Shaping a minibinder against TraJ

A phenylalanine flanked by methionines gives this site on Protein TraJ, from Enterobacterales, its character: an oily patch on a helical surface, with charged side chains around it. The binder has 70 residues in three helices. Every structure and outcome here comes from computation, and none has been measured at the bench.

The target sequence: MTVVDPARFMYERNHFPSLTDKEFETLVLYCQMMNVQMVADYQNRKPDVIIKHLKSCRQKIGVESDFELYFIVINKFVNFERVFPELTSEQINILAAFSFYPKRSTIARRFDIYRCDIYDELIKIRNNLGIEDLESLRMLFFMKITVFL

The starting binder: MSSYELEDEALASLTEEDVEEIIKKAKKIMKKYLKENGYSEEKIEKIIEITVNAYLPLVEEAKEEIKAAQ

Predicted complex (target, then binder):
């Protein structure tokens, strides 16, 4: 029910003042469904309309891909401490970076730390959550985001 | 250090079969978690579908980064 209720995100609306109300609704629904056709079906619109709205969002926000839109929305909307109460703030930052950036060398440069230190922390996080491998950990991160939204 | 570098390239080198196996394993873990938290089978399938949709672009981005470096 709350997945498709745009009123739930009225406070978050203020993070995107350049978007029209329809563009904001489409952006939120896209982040909740991660599928253009599902958003189109929900809004009773053609997929081309959704694609046009997402393109306008990318232009107004200043990103090149819909995944970057998802990244920005998640970082503005999600209270990660509530989603992962078992992790420290630093562990959450490392997990989120790992989940959104495919290369650990990119993470190391962004956070100015050794790549082996990132790997060691990811192993601790994985073990704390009872996960067997890092890609499952990455998908668990996205699953918990999906549930939160 | 060298094992860390090998893991960076592992995501980019995944075959479609490797990705399917990763998703299959992760689905098992997600289903267990969601069932334990009281979600219906219908909601579980939808949450997993959306989660996979969020994951797959990451694999494609990793492959594109390696290709661009060539």
């Amino acid at each position: 029910m709350t997945v498709v209720d745009p009123a739930r995100f009225m406070y978050e609306r203020n993070h995107f003042p350049s978007l029209t109300d329809k563009e904001f609704e489409t952006l939120v629904l896209y982040c909740q469904m991660m599928n253009v056709q599902m958003v189109a079906d929900y809004q009773n619109r053609k997929p081309d309309v959704i694609i046009k709205h997402l393109k306008s969002c990318r232009q107004k926000i200043g990103v090149e891909s819909d995944f970057e839109l998802y990244f920005i929305v998640i970082n503005k909307f999600v209270n990660f401490e509530r989603v992962f109460p078992e992790l420290t703030s630093e562990q959450i930052n490392i997990l989120a970076a790992f989940s959104f950036y495919p290369k650990r060398s990119t993470i190391a440069r962004r956070f100015d730390i050794y790549r082996c230190d990132i790997y060691d922390e990811l192993i601790k996080i994985r073990n704390n959550l009872g996960i067997e491998d890092l890609e499952s950990l990455r998908m668990l991160f996205f699953m918990k985001i999906t549930v939160f939204l | 250090m060298s094992s860390y570098e090998l893991e960076d390239e592992a995501l980019a080198s995944l075959t479609e079969e490797d990705v399917e196996e990763i998703i299959k394993k992760a689905k098992k873990i997600m289903k267990k978690y969601l069932k334990e938290n009281g979600y219906s089978e219908e909601k579980i399938e939808k949450i997993i579908e959306i989660t996979v949709n969020a994951y797959l672009p990451l694999v494609e981005e990793a492959k594109e980064e390696i290709k661009a470096a060539q």

Helix 1 of the binder lies by the target's Arg104 and Tyr119, helix 2 runs along its Met139 and Met143, and helix 3 covers its Phe142 and extends toward Pro102. Residues numbered 100 or above always belong to the target, and its lower-numbered residues are marked as such. Each candidate is built from the running best, initially the starting design.

Relative to the running best, Asp8Thr + Ile22Phe makes a poorer predicted binder. Asp8 rests on Lys103 and hydrogen-bonds to the Arg104 backbone, whereas threonine bonds to the Pro102 backbone. Phenylalanine extends position 22 from Glu135 onto Ser136 and Met139, but the binder's Leu11 leaves Pro102 and its Tyr55 stops packing on Glu135. Added bulk may be unsettling neighbouring contacts.

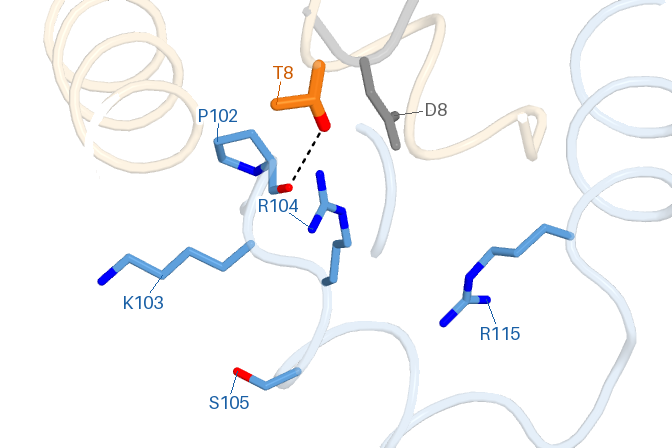
Asp8Thr near the target's Pro102, Lys103 and Arg104, with the old side chain gray, the new one orange and target residues blue. The close-ups each come from a single predicted structure, whose polar contacts are dashed; the text counts only contacts that most of the models share.

The Leu11Ile + Glu20Lys change seems to do little to predicted binding. Isoleucine lies against Pro102 as its isomer leucine does. Position 20 has no lasting contact with the target before or after, which probably explains why reversing its charge is tolerated.

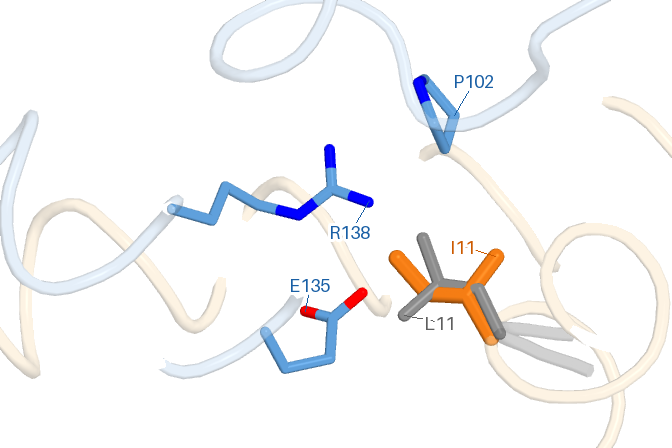
Leu11Ile beside the target's Pro102, Glu135 and Arg138.

With Glu7Lys + Ala26Leu, the binder is predicted to hold the target far more loosely. Glu7 forms a salt bridge with Arg104 and packs on Tyr119; lysine, sharing the arginine's charge, does neither. Leu26 touches Ser136 and Met139 as alanine does, but the binder's Ile22 and Ile23 lose their packing. Charge repulsion and crowding are both plausible causes.

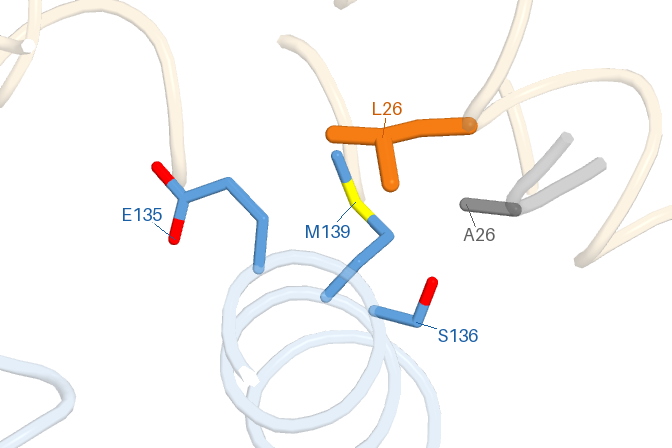
Ala26Leu with the target's Glu135, Ser136 and Met139.

Next comes Ala26Trp + Tyr55Gln, and modelled binding drops steeply. Tryptophan reaches Glu135 and Met139, and again a larger residue at 26 coincides with Ile22 and Ile23 losing contact. Tyr55, in helix 3, lies across Glu135, Arg138 and Met139 and hydrogen-bonds to Glu135. Glutamine touches Arg138, Met139 and Phe142 but gives up the ring and that bond.

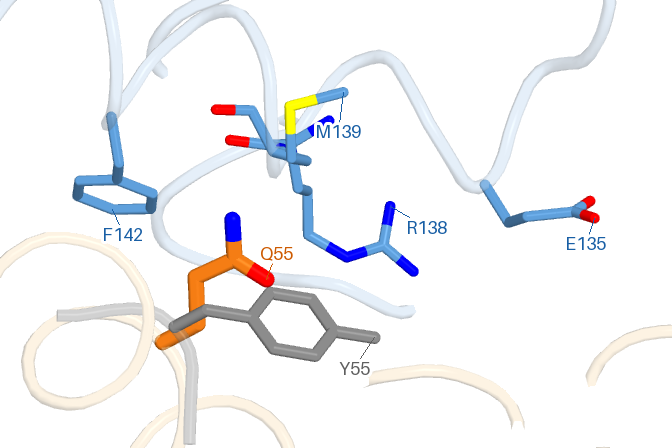
Tyr55Gln among the target's Glu135, Arg138, Met139 and Phe142.

Compared with the running best, Leu34Tyr + Ile47Thr makes a much poorer binder in the prediction. The binder's Leu34 normally packs on Met143, and Ile47 on Thr146 and Val147. The variant cannot be placed reliably, so its contacts are unknown. Both substitutions bring a hydroxyl to a hydrophobic patch, which may suit it badly.

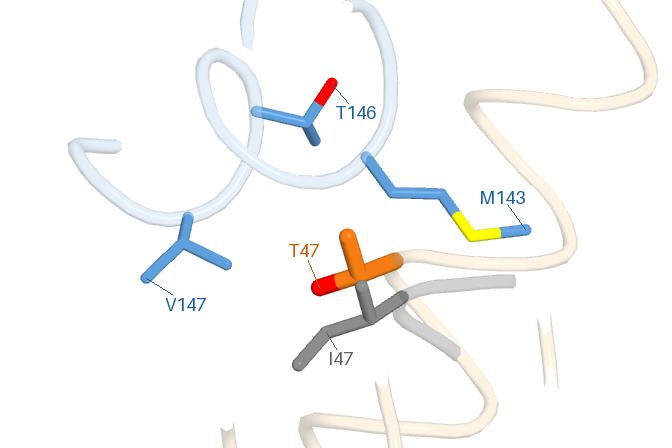
Ile47Thr near the target's Met143, Thr146 and Val147.

The Met30Val + Ala62Asn change seems to hurt predicted binding badly. Valine keeps methionine's contact with Met143 and adds Met139, while asparagine stays on Pro102 like alanine. Other contacts come and go without clearly explaining the drop, although both new residues favor helices less than those they replace.

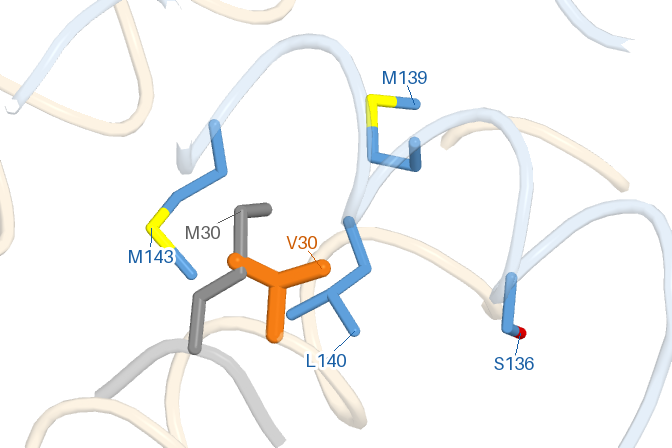
Met30Val with the target's Met139, Leu140 and Met143.

As for Ile22Ser + Leu58Gly, the binder is expected to grip the target more tightly. Serine still touches Glu135, and may suit that charged neighbour better than isoleucine. Leu58 packs on Phe100, Pro102 and Arg138, which glycine only grazes. Elsewhere, Tyr55 gains Phe142, Ile50 gains the target's Met38, and the binder's Glu65 forms a salt bridge with Arg109. Removing bulk may let helix 3 settle more comfortably, though neither substitution can be credited alone. Both are carried forward in the new running best.

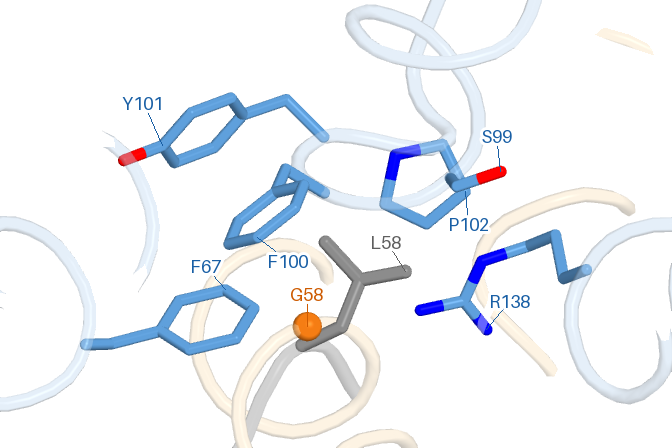
Leu58Gly facing the target's Phe67, Phe100, Pro102 and Arg138.

Under Pro57Ala + Glu65Asp, modelled binding holds about steady. Alanine keeps proline's contact with the target's Phe67. Aspartate, shorter than glutamate, loses the bridge to Arg109, while the binder's Glu61 picks up the target's Ser65 and Phe67. Gains and losses may cancel, and the running best stands.

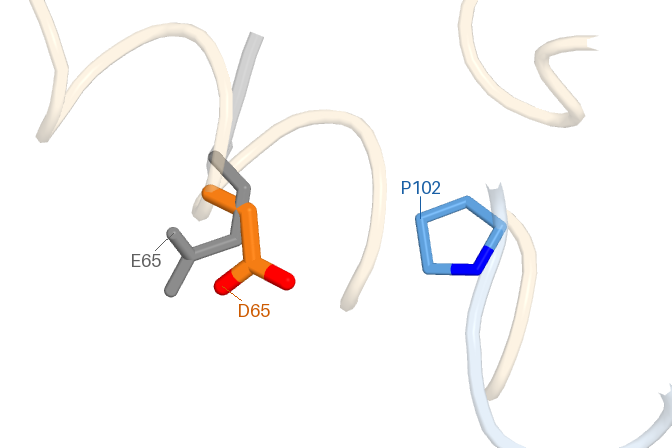
Glu65Asp near the target's Pro102, with the old binder laid onto the new pose.

Relative to the running best, Tyr4Ile + Lys25Arg gives a roughly equivalent predicted binder. Tyr4 by now lies on Tyr119, and isoleucine finds no stable partner, suggesting that this ring contact is dispensable. In helix 2, arginine preserves lysine's positive charge and its salt bridge with Asp133.

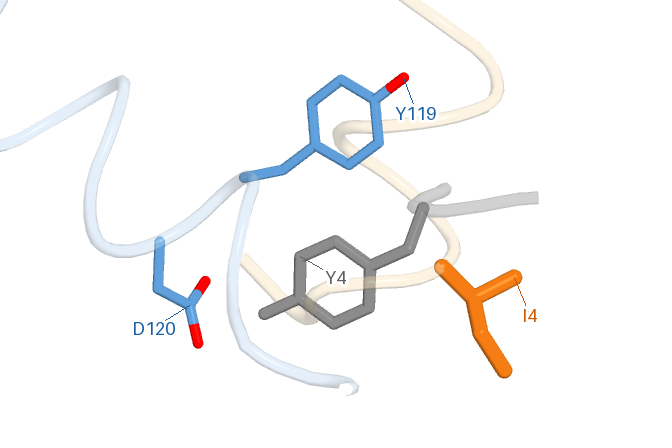
Tyr4Ile beside the target's Tyr119 and Asp120.

The Tyr4Asp + Ile50Thr change seems to help predicted binding. Aspartate trades the Tyr119 contact for a salt bridge with Arg104, joining Glu7 at that arginine. Ile50 packs on the target's Gln32, Met33, Met38 and Thr146. Threonine, also branched, packs on the target's Met33, Met34 and Thr146 and adds a hydrogen bond to the Met33 backbone. Each substitution supplies a polar group with a ready partner, a likely reason for the gain, and both join the running best.

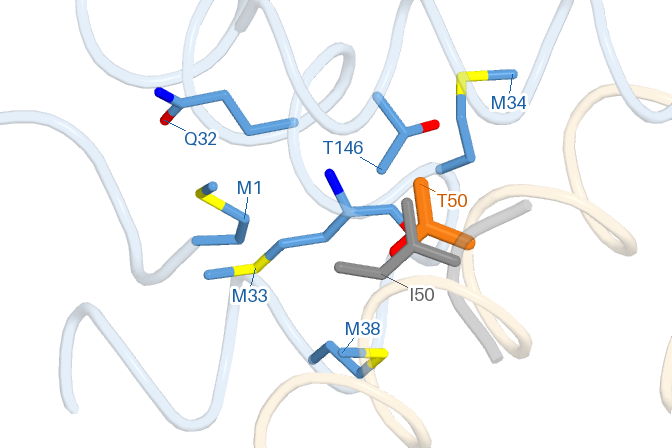
Ile50Thr among the target's Gln32, Met33, Met34, Met38 and Thr146.

With Leu6Lys + Tyr55Phe, predicted binding is far looser. Leu6 in the running best packs on Tyr119 and Ile123, and lysine abandons this hydrophobic spot. Phenylalanine keeps all of tyrosine's packing and makes a backbone hydrogen bond with Arg138, but has no hydroxyl for Glu135. Either loss could be responsible.

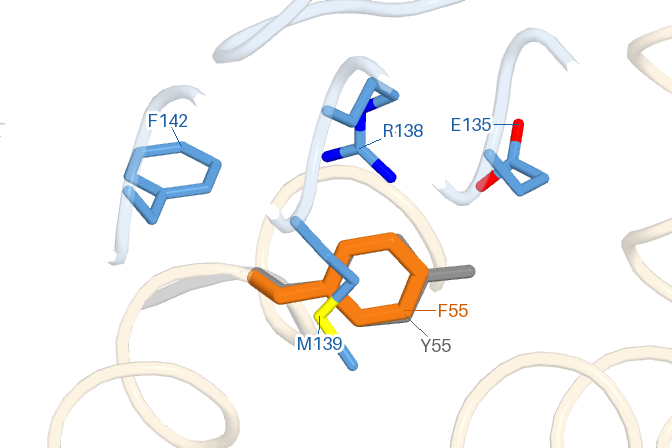
Tyr55Phe with the target's Glu135, Arg138, Met139 and Phe142.

Trying Tyr55Lys + Glu65Tyr sends modelled binding sharply down. No dependable pose emerges, so only the old contacts can guide us. Lysine might pair with Glu135 in principle, but lacks a flat ring and brings positive charge near Arg138. Tyrosine cannot reproduce the salt bridge to Arg109 made by Glu65, which also hydrogen-bonds to Thr106.

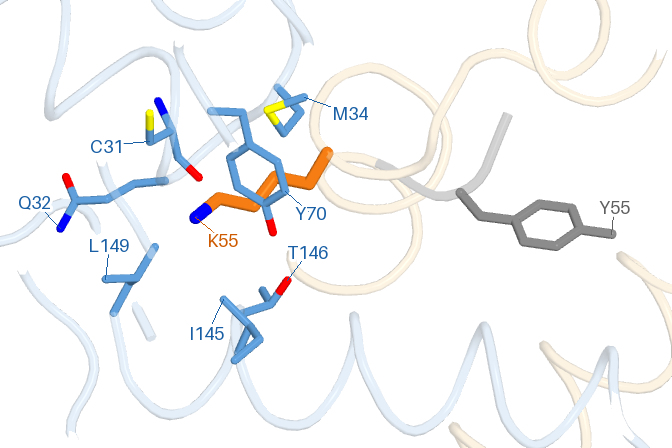
Tyr55Lys, with the variant laid onto the earlier design's pose and the target's Met34, Tyr70 and Thr146 drawn.

Against the running best, Ala54Phe + Glu65Thr yields a much poorer predicted binder. Its placement is uncertain too. Ala54 nestles among the target's Met34, Tyr70 and Phe142, where a phenyl ring probably has no room. Threonine removes the charge that pairs with Arg109, although that bridge was lost earlier, with Asp65, at no net cost.

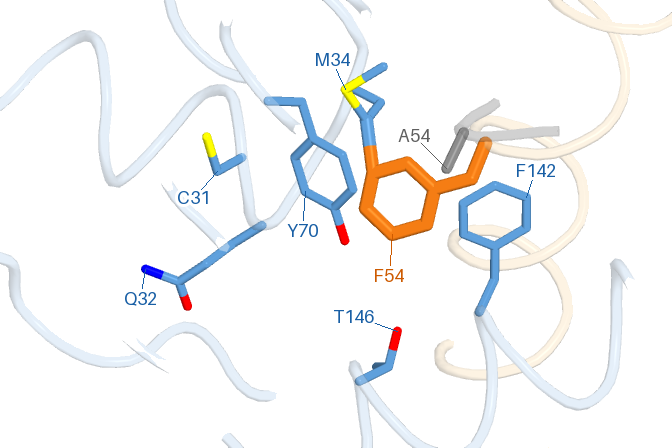
Ala54Phe among the target's Met34, Tyr70 and Phe142.

The Thr51Ala + Pro57Leu change seems to do serious harm to predicted binding. Thr51 fits against Met139, Phe142 and Met143, and the smaller alanine no longer reaches Met139. Leucine stays on the target's Phe67, yet the binder's Leu6 and Ala10 come off Tyr119. As position 57 has accepted alanine, the cause may be leucine's bulk or a gap at 51.

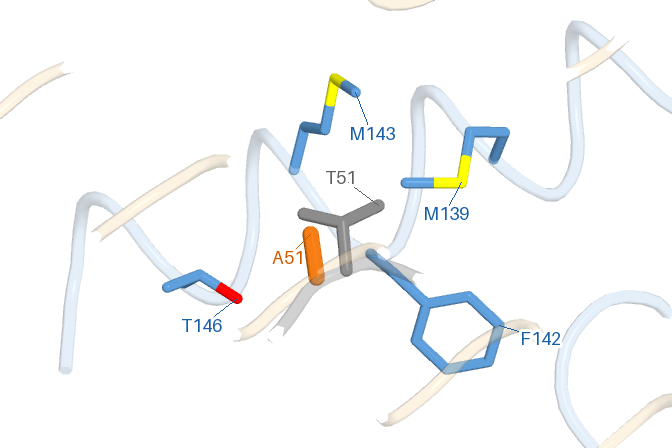
Thr51Ala with the target's Met139, Phe142 and Met143.

For Tyr55His + Glu61Leu, the prediction is much looser binding. Histidine packs on Arg138, Met139 and Phe142 and hydrogen-bonds to Arg138, but the shorter side chain loses Glu135. Leucine retains Glu61's packing on Tyr101 without its salt bridge to Arg110. Both substitutions thus give up a charged partner, which may account for the result, and Leu6 and Ala10 again leave Tyr119.

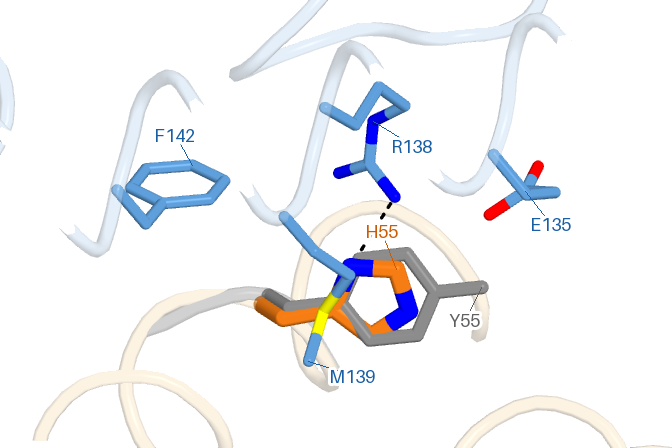
Tyr55His beside the target's Glu135, Arg138, Met139 and Phe142.

Next is Glu7Arg + Met30Ile, and modelled binding falls. Arg7 keeps the Tyr119 contact but puts a like charge close to Arg104, replacing a salt bridge and a hydrogen bond; Asp4 loses its bridge as well. Ile30 touches Met139 in addition to Met143, as valine did. Repulsion is a reasonable inference, consistent with the earlier Glu7Lys candidate.

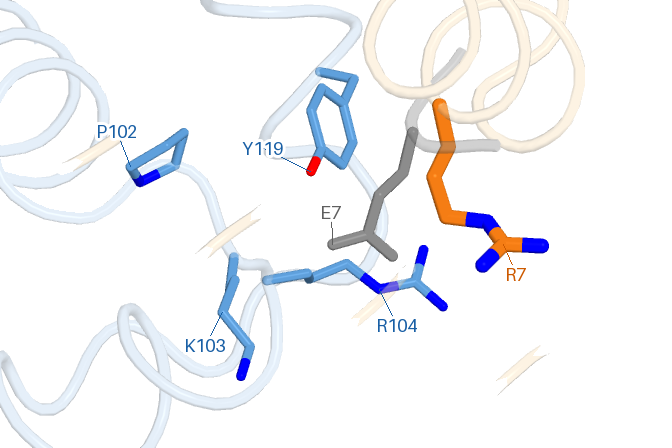
Glu7Arg near the target's Lys103, Arg104 and Tyr119.

Relative to the running best, Thr51Asn + Asn53Gly makes a far poorer predicted binder. The pose is too uncertain to read. Asparagine would put an amide against the hydrophobic Met139, Phe142 and Met143, where threonine offers a methyl group. Glycine removes Asn53's hydrogen bond to the backbone of the target's Met34 and may loosen the helix.

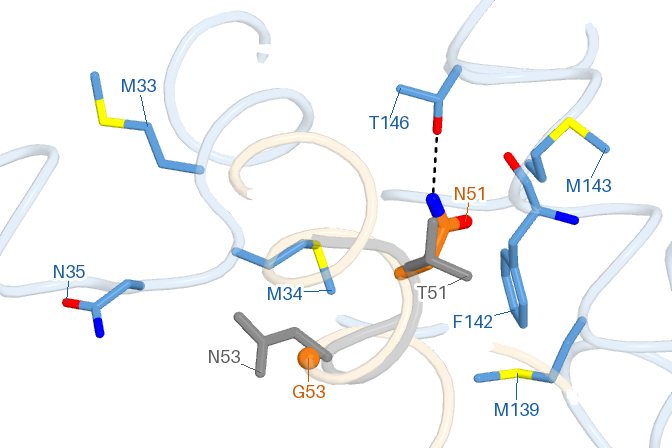
Thr51Asn + Asn53Gly with the target's Met34, Met139, Phe142 and Met143.

The Leu34Pro + Ala54Ser change seems to hurt predicted binding greatly. Proline loses leucine's contact with Met143 and may distort helix 2. Serine hydrogen-bonds to the target's Tyr70 and keeps Phe142, but no longer touches the target's Met34. The binder shifts and helix 1 loses contacts with Tyr119, so a new hydrogen bond need not mean a better interface.

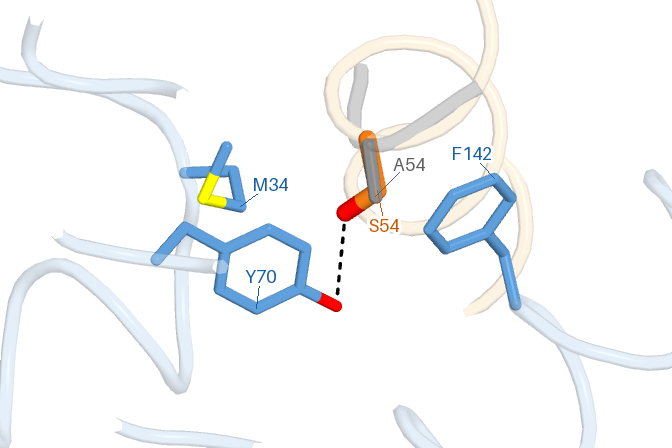
Ala54Ser with the target's Met34, Tyr70 and Phe142.

With Leu6Met + Leu34Met, the binder is predicted to hold the target more loosely. The methionines keep the leucines' partners, Tyr119 and Ile123 at position 6 and Met143 at position 34, although Ala10 slips off Tyr119 and Leu11 off Lys103. The contacts explain little here; methionine's greater flexibility may make it costlier to fix in place.

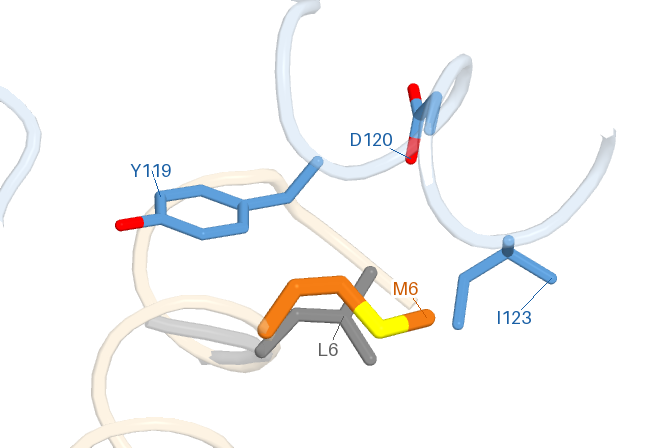
Leu6Met with the target's Tyr119, Asp120 and Ile123.

The best design overall carries Tyr4Asp + Ile22Ser + Ile50Thr + Leu58Gly. It is predicted to bind better than the starting design, with a confidently modelled interface.

Its sequence: MSSDELEDEALASLTEEDVEESIKKAKKIMKKYLKENGYSEEKIEKIIETTVNAYLPGVEEAKEEIKAAQ

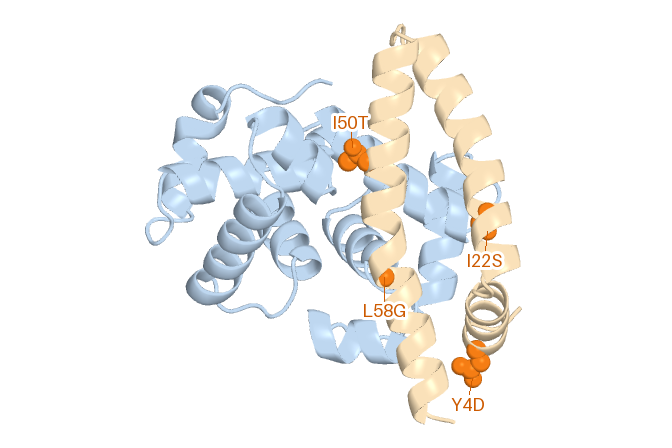
The whole final complex, with the target pale blue, the binder pale orange and side chains that differ from the start as orange spheres.

Since every candidate pairs two substitutions, what this target wants must be inferred from patterns. At the centre, the predictions favor a close fit to Met139, Phe142 and Met143: threonine at binder position 51, alanine at 26 and 54, methionine at 30, leucine at 34 and, alongside them, isoleucine at 47. Position 55 appears to need tyrosine, whose ring packs while its hydroxyl can reach Glu135. Small residues at 22 and 58 are favored together.

Around that centre, the predictions favor acidic side chains at 4 and 7 for Arg104, leucine at 6 for Tyr119 and Ile123, and Thr50 and Asn53 for the backbone of the target's Met33 and Met34. Glu61, Glu65 and a basic residue at 25 meet opposite charges, though the bridge at 65 looks expendable. They disfavor positive charge at 7, bulk at 26 or 54, proline at 34, and any replacement of Tyr55 that gives up its hydrogen bond to Glu135.